The target is the phosphotyrosine protein phosphatase I domain-containing protein from Cuniculiplasma.

Target sequence: MNKNRILFLCVENSARSKMAEAYGNHIGLTCKSAGTLPGTSINPLAIEVMEELGIHINLTLPKKMDAEMLQWADMVIIMGCSAEDSCPAPLVAGLKKKMVDWELEDPKGKSLEEVRSIRDQIIKKVGELSSELS

Starting minibinder sequence: QPHPTYAEALARYDSDFEEAREFYLNRLEPAERSGDPEALANAEEIYAILQRRIRDALREVRRARRREEQQ

Predicted complex (target, then binder):
């Protein structure tokens, strides 16, 4: 059986998908992340709330999703999207890959406490995923 | 000397991030593809400095946010 390679997708690849990637790799999963319309930088609050847990987000650039990443992935996790045109779910829906949408709230513009809550939801979902794949 | 506002600190953080992005794409990534270990080592050293600047800017973003929350 091949390793379970997980691709976390959101729109900007600046917060939710970066947090999920960082935690997933921290607990031993094989994870990458990307966005459909990459942002300029990583959301500082996302970095801060992960550091509260001793987890350091790699300061790599927000990355645009491409065919190579989709081919690499065994599973695609959509972090969530509102009714934005750049939502990754429609772009992935036609592929024959395991895809799940976690429908997580966008942390953009939120308070530190709100971003901490989103982080906790990500930690729980990634942990559950890891248990299912063990 | 006055402290940067949260908006100013965030703008500096984004600018430092963009500088690192430009260096990665224009210098580091080509050095990786070149197969020249000396070129790669030199580019990696500079990239580490740029990443340190991002981390320093991030600390200032946090300080500026906290200062404004206390006013």
């Amino acid at each position: 059986m091949n390793k379970n390679r997980i691709l976390f997708l959101c729109v900007e690849n600046s917060a939710r998908s970066k947090m999920a990637e960082a935690y997933g790799n921290h607990i031993g999963l094989t994870c990458k992340s990307a966005g459909t319309l990459p942002g300029t930088s990583i959301n500082p609050l996302a970095i801060e709330v992960m550091e509260e847990l001793g987890i350091h987000i790699n300061l790599t650039l927000p990355k645009k999703m491409d065919a190579e990443m989709l081919q690499w992935a065994d599973m695609v996790i959509i972090m969530g999207c509102s009714a934005e045109d750049s939502c990754p779910a429609p772009l992935v829906a036609g592929l024959k890959k395991k895809m799940v949408d976690w429908e997580l709230e966008d942390p953009k513009g939120k308070s530190l406490e709100e971003v901490r809550s989103i982080r906790d939801q990500i930690i729980k979902k990634v942990g559950e995923l890891s248990s299912e794949l063990s | 000397q006055p402290h940067p506002t949260y908006a100013e600190a965030l703008a500096r953080y984004d600018s430092d991030f963009e500088e690192a992005r430009e260096f990665y794409l224009n210098r580091l990534e080509p050095a990786e593809r070149s197969g020249d270990p000396e070129a790669l080592a030199n580019a990696e050293e500079i990239y580490a400095i740029l990443q340190r600047r991002i981390r320093d800017a991030l600390r200032e973003v946090r300080r500026a946010r906290r200062r404004e929350e206390q006013q």

Every structure and binding outcome described here was predicted by computation, and none was measured.

## Round 1: Tyr13→Trp

Tyr13→Trp, in the binder's first helix, was predicted to be very harmful relative to the starting design, which served as the reference. The tyrosine had rested against the target's Ser41 and Pro44 and hydrogen-bonded to the backbone of Ile42. With tryptophan, no reliable binding arrangement emerged. Its larger ring system probably could not reproduce that fit or place a hydrogen-bond donor in the same spot.

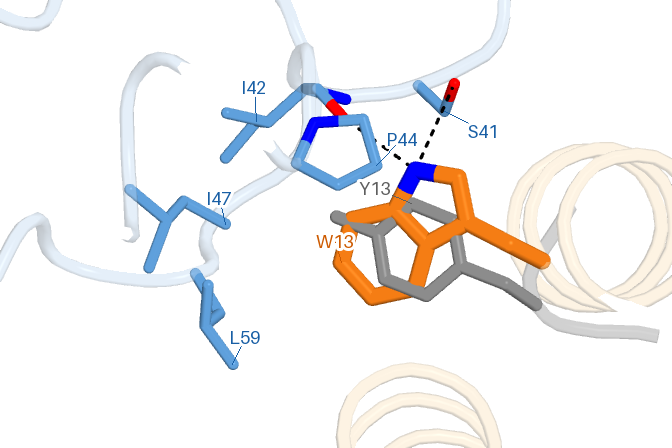
Binder Tyr13→Trp near target Ser41, Ile42 and Pro44, with the old side chain gray, the new one orange and target residues blue. In every panel, a dashed line is a polar contact in that particular model; the text counts only contacts that most of the models share.

## Round 2: Arg62→Gln

In the binder's second helix, Arg62→Gln was predicted to be harmless, with no gain to displace the reference. Arginine had lain against the target's Glu48 and formed salt bridges with both Glu48 and Glu51. Glutamine kept only a hydrogen bond to Glu51, and binder Ile54 lost touch with target Leu59. A neutral polar partner for Glu51 apparently sufficed here.

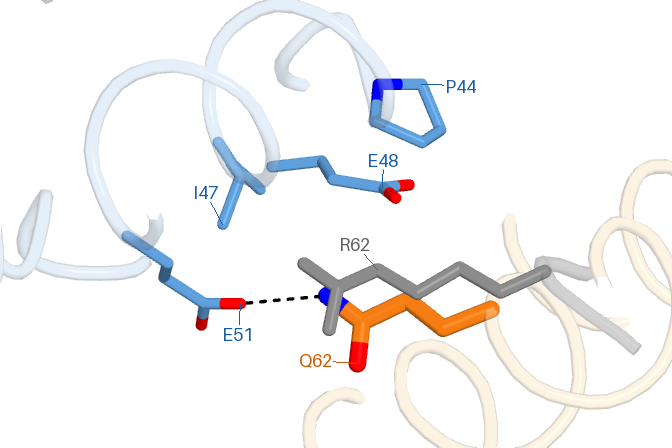
Binder Arg62→Gln beside target Glu48 and Glu51.

## Round 3: Arg21→Tyr

The prediction for Arg21→Tyr, in the first helix, was that it would be harmful, so the reference stayed. Both side chains leaned on the target's Leu61. Binder Ile54 again lost its contact with target Leu59, but that had carried no evident cost in the previous round. The contacts therefore did not explain the decline.

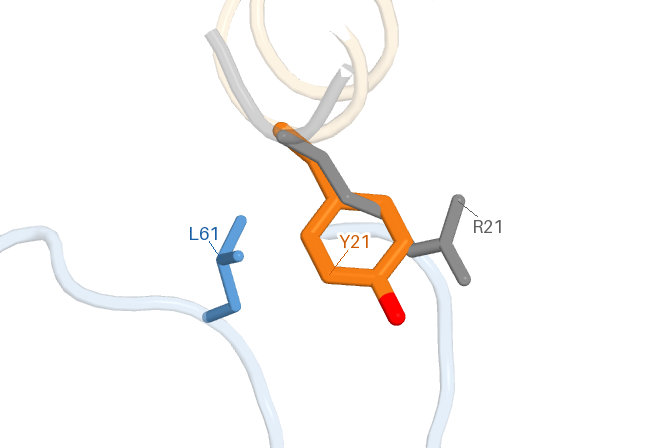
Binder Arg21→Tyr next to target Leu61.

## Round 4: Ala20→Leu

Ala20→Leu, also in the first helix, was predicted to be helpful, and this design became the reference. Alanine had made no lasting contact with the target, whereas leucine reached the target's Leu61. Binder Phe17 also gained a contact with target Thr40. The longer hydrocarbon side chain probably helped shield Leu61, a nonpolar loop residue, from water.

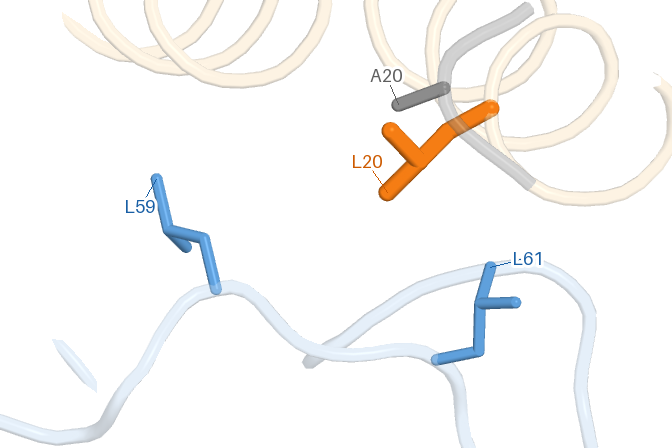
Binder Ala20→Leu with target Leu59 and Leu61.

## Round 5: Tyr13→Ile

Compared with the reference, now carrying Leu20, Tyr13→Ile was predicted to be severely harmful and was dropped. Where tyrosine had met the target's Ser41, Pro44 and Ile42 backbone, isoleucine left the binder without a dependable placement. Its short, branched side chain offered neither a flat ring nor a hydroxyl, and either loss could have mattered.

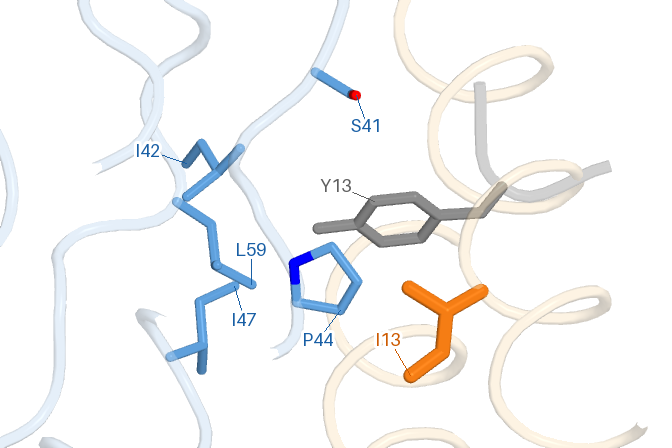
Binder Tyr13→Ile near target Ser41, Ile42 and Pro44.

## Round 6: Tyr13→Phe

Tyr13→Phe was predicted to be very harmful, leaving the reference unchanged. Phenylalanine still touched the target's Pro44 but lost Ser41 and the hydrogen bond to Ile42. Elsewhere, binder Glu18 left target Thr40, binder Arg21 lost a hydrogen bond to the backbone of target Gly39, and binder Val61 left target Pro44.

Phenylalanine differs from tyrosine only in lacking the hydroxyl. That group, absent from all three replacements, probably anchored the helix to the target's loop.

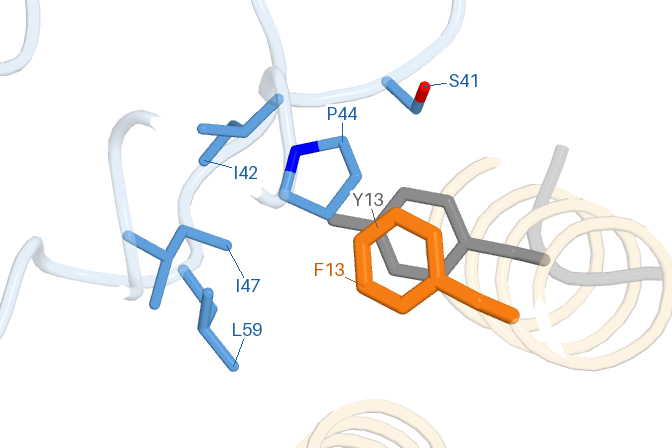
Binder Tyr13→Phe near target Ser41, Ile42 and Pro44.

## Round 7: Arg65→Asn

Near the end of the second helix, Arg65→Asn was predicted to be highly harmful and was not kept. Arginine had lain along the target's Leu45 and formed a salt bridge with Glu48, while the asparagine variant yielded no trustworthy complex. Arginine combines a hydrocarbon stem with a charged tip, so it can serve nonpolar and acidic neighbors at once. Short, neutral asparagine could probably do neither job.

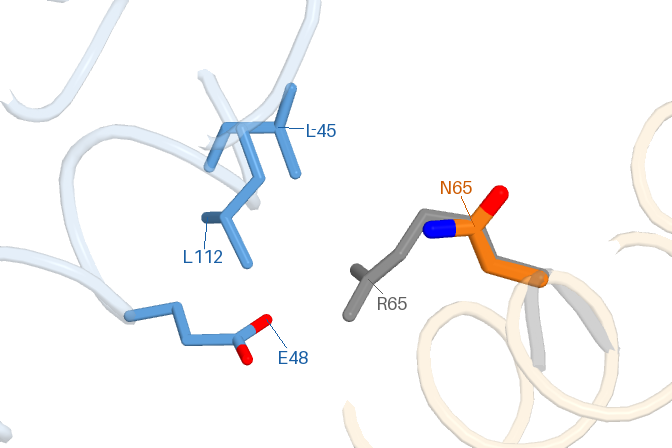
Binder Arg65→Asn, with the variant overlaid on the earlier design's pose, near target Leu45, Glu48 and Leu112.

## Round 8: Ile54→Met

The second-helix mutation Ile54→Met was predicted to be very harmful, and the reference stood. Isoleucine had touched the target's Leu59; with methionine, the binder could not be placed reliably. Both residues are hydrophobic, so shape may have mattered, with a long, flexible chain replacing a compact, branched one. The Leu59 contact alone did not account for so large an effect.

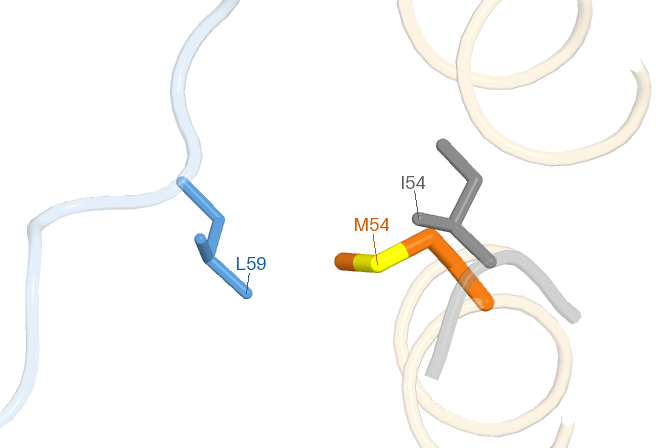
Binder Ile54→Met beside target Leu59.

## Round 9: Phe17→Trp

In the first helix, Phe17→Trp was predicted to be helpful and joined Leu20 in a new reference. Phenylalanine had been touching the target's Thr40, Ser41 and Ile42 in the preceding reference. Tryptophan retained these and extended to Leu59, Thr60, Leu61 and Pro62. The broader ring thus spanned two target loops, and probably improved the fit by filling the space between them.

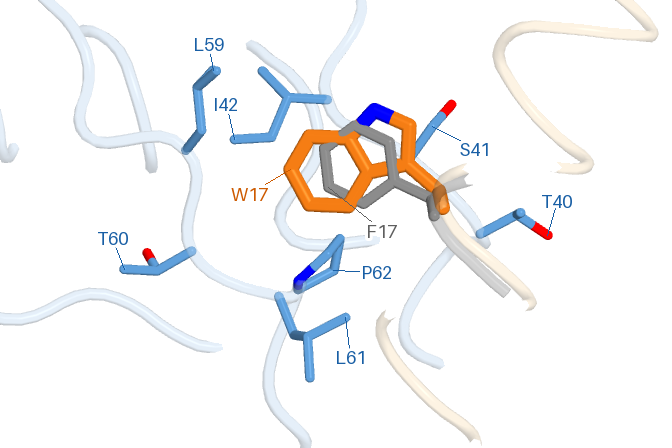
Binder Phe17→Trp among target Thr40, Ser41, Ile42, Leu59, Thr60, Leu61 and Pro62.

## Round 10: Arg12→Gln

Against the reference with Trp17 and Leu20, Arg12→Gln was predicted to be harmless but no better, and was not adopted. Neither side chain at this first-helix position made a persistent target contact. Adjacent helix residues point about 100 degrees apart, which probably explains how a tolerant position could sit beside the binder's sensitive Tyr13.

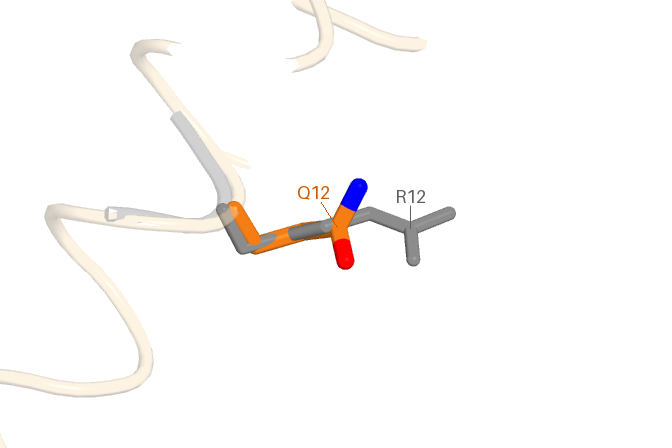
Binder Arg12→Gln, with no target residue near enough to be drawn.

## Round 11: Glu22→Asp

Glu22→Asp, farther along the first helix, was also predicted to be harmless, and the reference was retained. The mutation shortened the side chain while preserving its negative charge. Neither version engaged the target consistently, so there was presumably little at the interface to gain or lose.

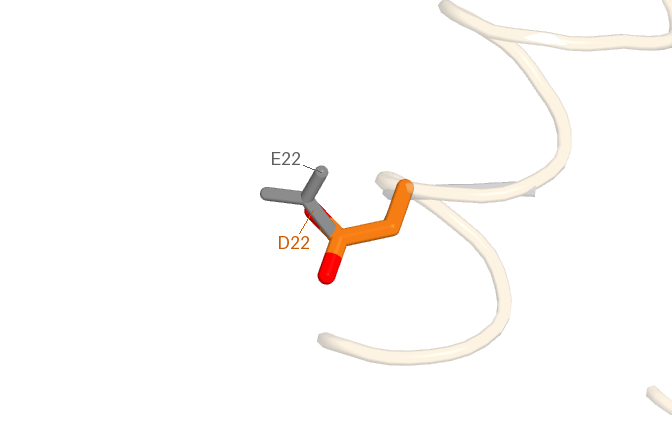
Binder Glu22→Asp, with no target residue within drawing range.

## Round 12: Trp17→Ala

Trp17→Ala was predicted to be strongly harmful, so tryptophan remained. Of the target surface it had covered, from Thr40 to Ile42 and from Leu59 to Pro62, alanine touched only Ser41. Binder Glu18 also lost target Thr40, and binder Gln51 lost its hydrogen bond to the backbone of target Leu59. Together with the phenylalanine result, this suggested that a large side chain here filled the gap between the loops and steadied nearby contacts.

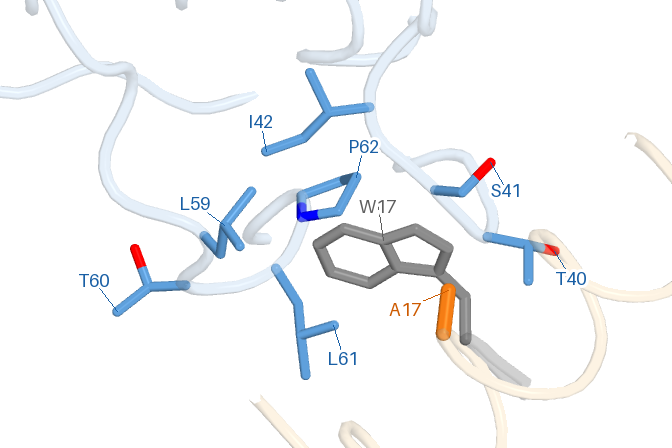
Binder Trp17→Ala among target Thr40, Ser41, Ile42 and Leu59 through Pro62.

## Round 13: Arg62→Leu

Arg62→Leu was predicted to be very harmful and was set aside. Leucine still rested against the target's Glu48, but the salt bridges to Glu48 and Glu51 disappeared, and binder Arg65 came away from target Leu45. Since glutamine had been tolerated in the starting design, lost charge alone was an unlikely explanation. More probably, leucine left these acidic residues without a polar partner.

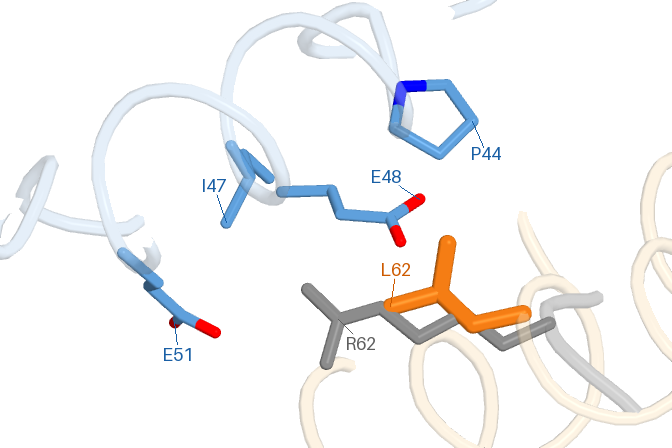
Binder Arg62→Leu beside target Glu48 and Glu51.

## Round 14: Arg65→Asp

The charge reversal Arg65→Asp was predicted to be severely harmful, and the reference held. Aspartate kept neither the contact with target Leu45 nor the salt bridge with Glu48, and found no steady substitute. The binder shifted on the target, its Arg21 losing the bond to target Gly39 and its Val61 leaving target Pro44. Repulsion from Glu48 may have contributed, but neutral asparagine had also fared badly, pointing to the loss of arginine's reach and positive charge.

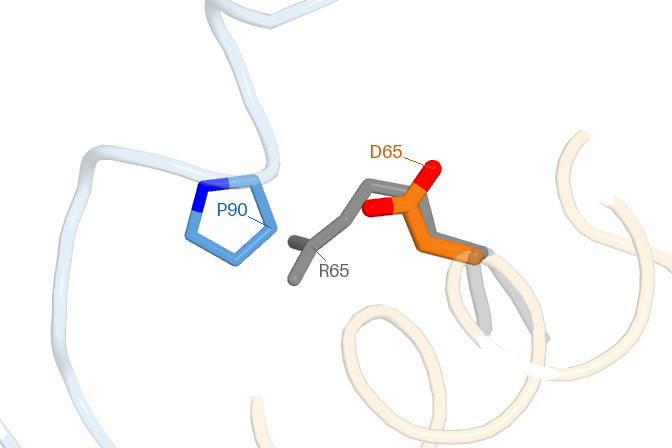
Binder Arg65→Asp, with the old binder overlaid on the new pose and target Pro90 shown.

## Round 15: Asp14→Asn

In the first helix, Asp14→Asn was predicted to be harmless, offering no advantage over the reference, which stayed. Both residues hydrogen-bonded to the target's Ser41. They are similar in size and can both accept a hydrogen bond, so this interaction seemed not to need a negative charge.

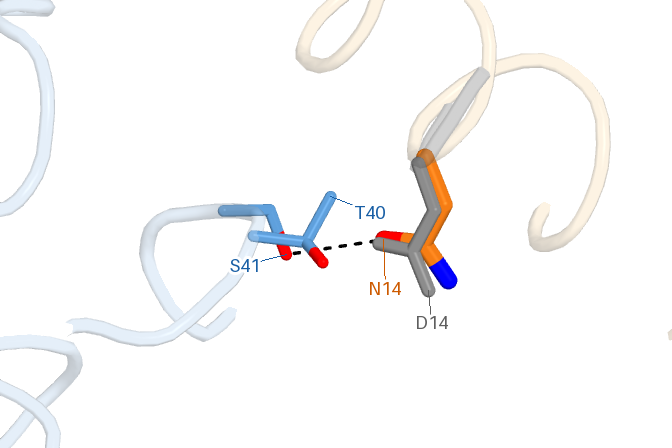
Binder Asp14→Asn near target Thr40 and Ser41.

## Round 16: Arg62→Tyr

The mutation Arg62→Tyr was predicted to be highly harmful and was discarded. Tyrosine touched the target's Pro44 and Glu48 and hydrogen-bonded to the Pro44 backbone. However, arginine's salt bridges were gone, and binder Arg65 again lost target Leu45. The new contacts evidently did not compensate. Arginine and glutamine had both engaged target Glu51, whereas leucine and tyrosine did not, suggesting that this polar link mattered.

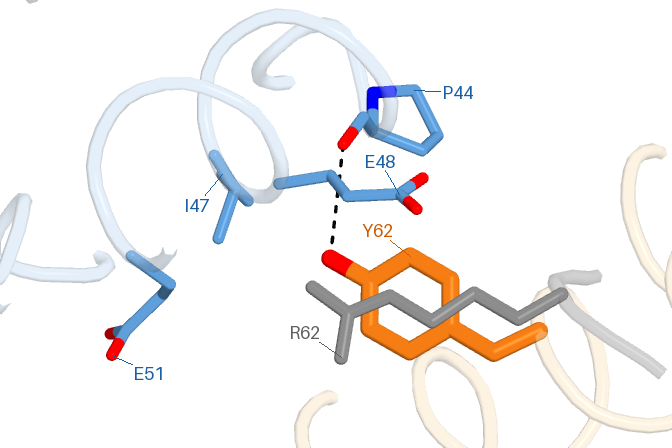
Binder Arg62→Tyr near target Pro44, Glu48 and Glu51.

## Round 17: Tyr47→Phe

Tyr47→Phe, in the second helix, was predicted to be harmless, and the reference did not change. Tyrosine had only grazed the target's Leu61, and phenylalanine made no sustained contact. Unlike that of binder Tyr13, this hydroxyl had no steady partner on the target, which probably made it dispensable.

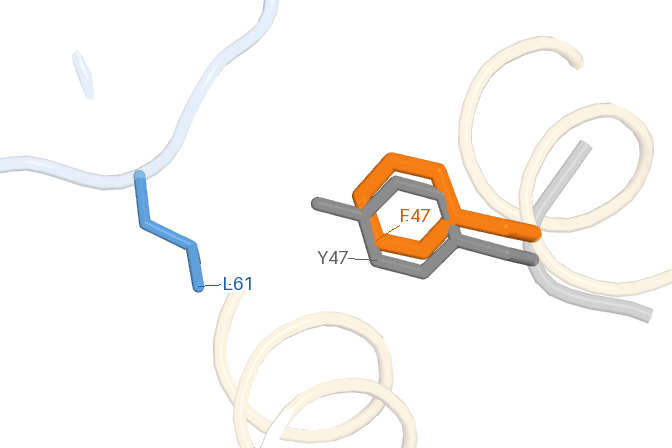
Binder Tyr47→Phe near target Leu61.

## Round 18: Ile54→Phe

Ile54→Phe was predicted to be very harmful and was not carried forward. In this reference, isoleucine merely brushed the target's Leu59, yet phenylalanine gave no credible bound structure. As with methionine, the target contacts did not explain the loss. Isoleucine's shape may have supported the binder's own fold or left room for a close approach to the target.

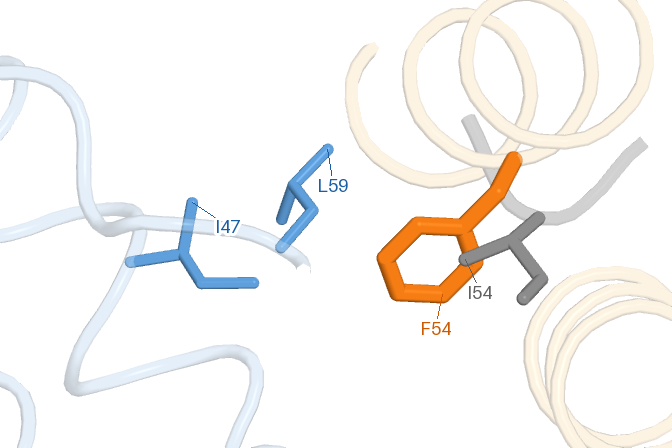
Binder Ile54→Phe near target Ile47 and Leu59.

## The final design

The best design overall was the reference from round 9, carrying Ala20→Leu and Phe17→Trp. It was predicted to be far better than the starting design, and its interface was modelled with confidence.

Final sequence: QPHPTYAEALARYDSDWEELREFYLNRLEPAERSGDPEALANAEEIYAILQRRIRDALREVRRARRREEQQ

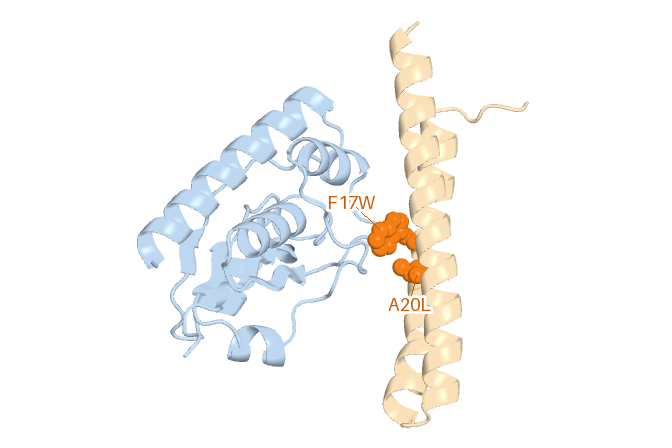
The whole final complex, with the target pale blue, the binder pale orange and side chains that differ from the start as orange spheres.

## What the predictions favored

Against the target's loops, the predictions favored large, well-fitted side chains on the binder's first helix. Tyr13 supplied a ring against target Pro44 and a hydrogen bond to the Ile42 backbone. Trp17 spanned the two loops, and Leu20 covered target Leu61 alongside binder Arg21 and Tyr24. Binder position 14 accepted either aspartate or asparagine as a partner for target Ser41.

Against the target's helix, they favored long polar side chains on the binder's second helix: arginine at 65 for target Leu45 and Glu48, and arginine at 62 for Glu48 and Glu51, with glutamine tolerated there in the starting design. Binder Leu58 and Val61 provided nonpolar contact with target Pro44, though neither was varied. Isoleucine was preferred at binder position 54 despite its slight contact.

On the binder, the predictions argued against losing the Tyr13 hydroxyl, shrinking position 17, placing tyrosine at 21, methionine or phenylalanine at 54, leucine or tyrosine at 62, or a short neutral or acidic residue at 65. Positions 12, 22 and 47, with little or no target contact, tolerated the mutations tried but offered no predicted gain.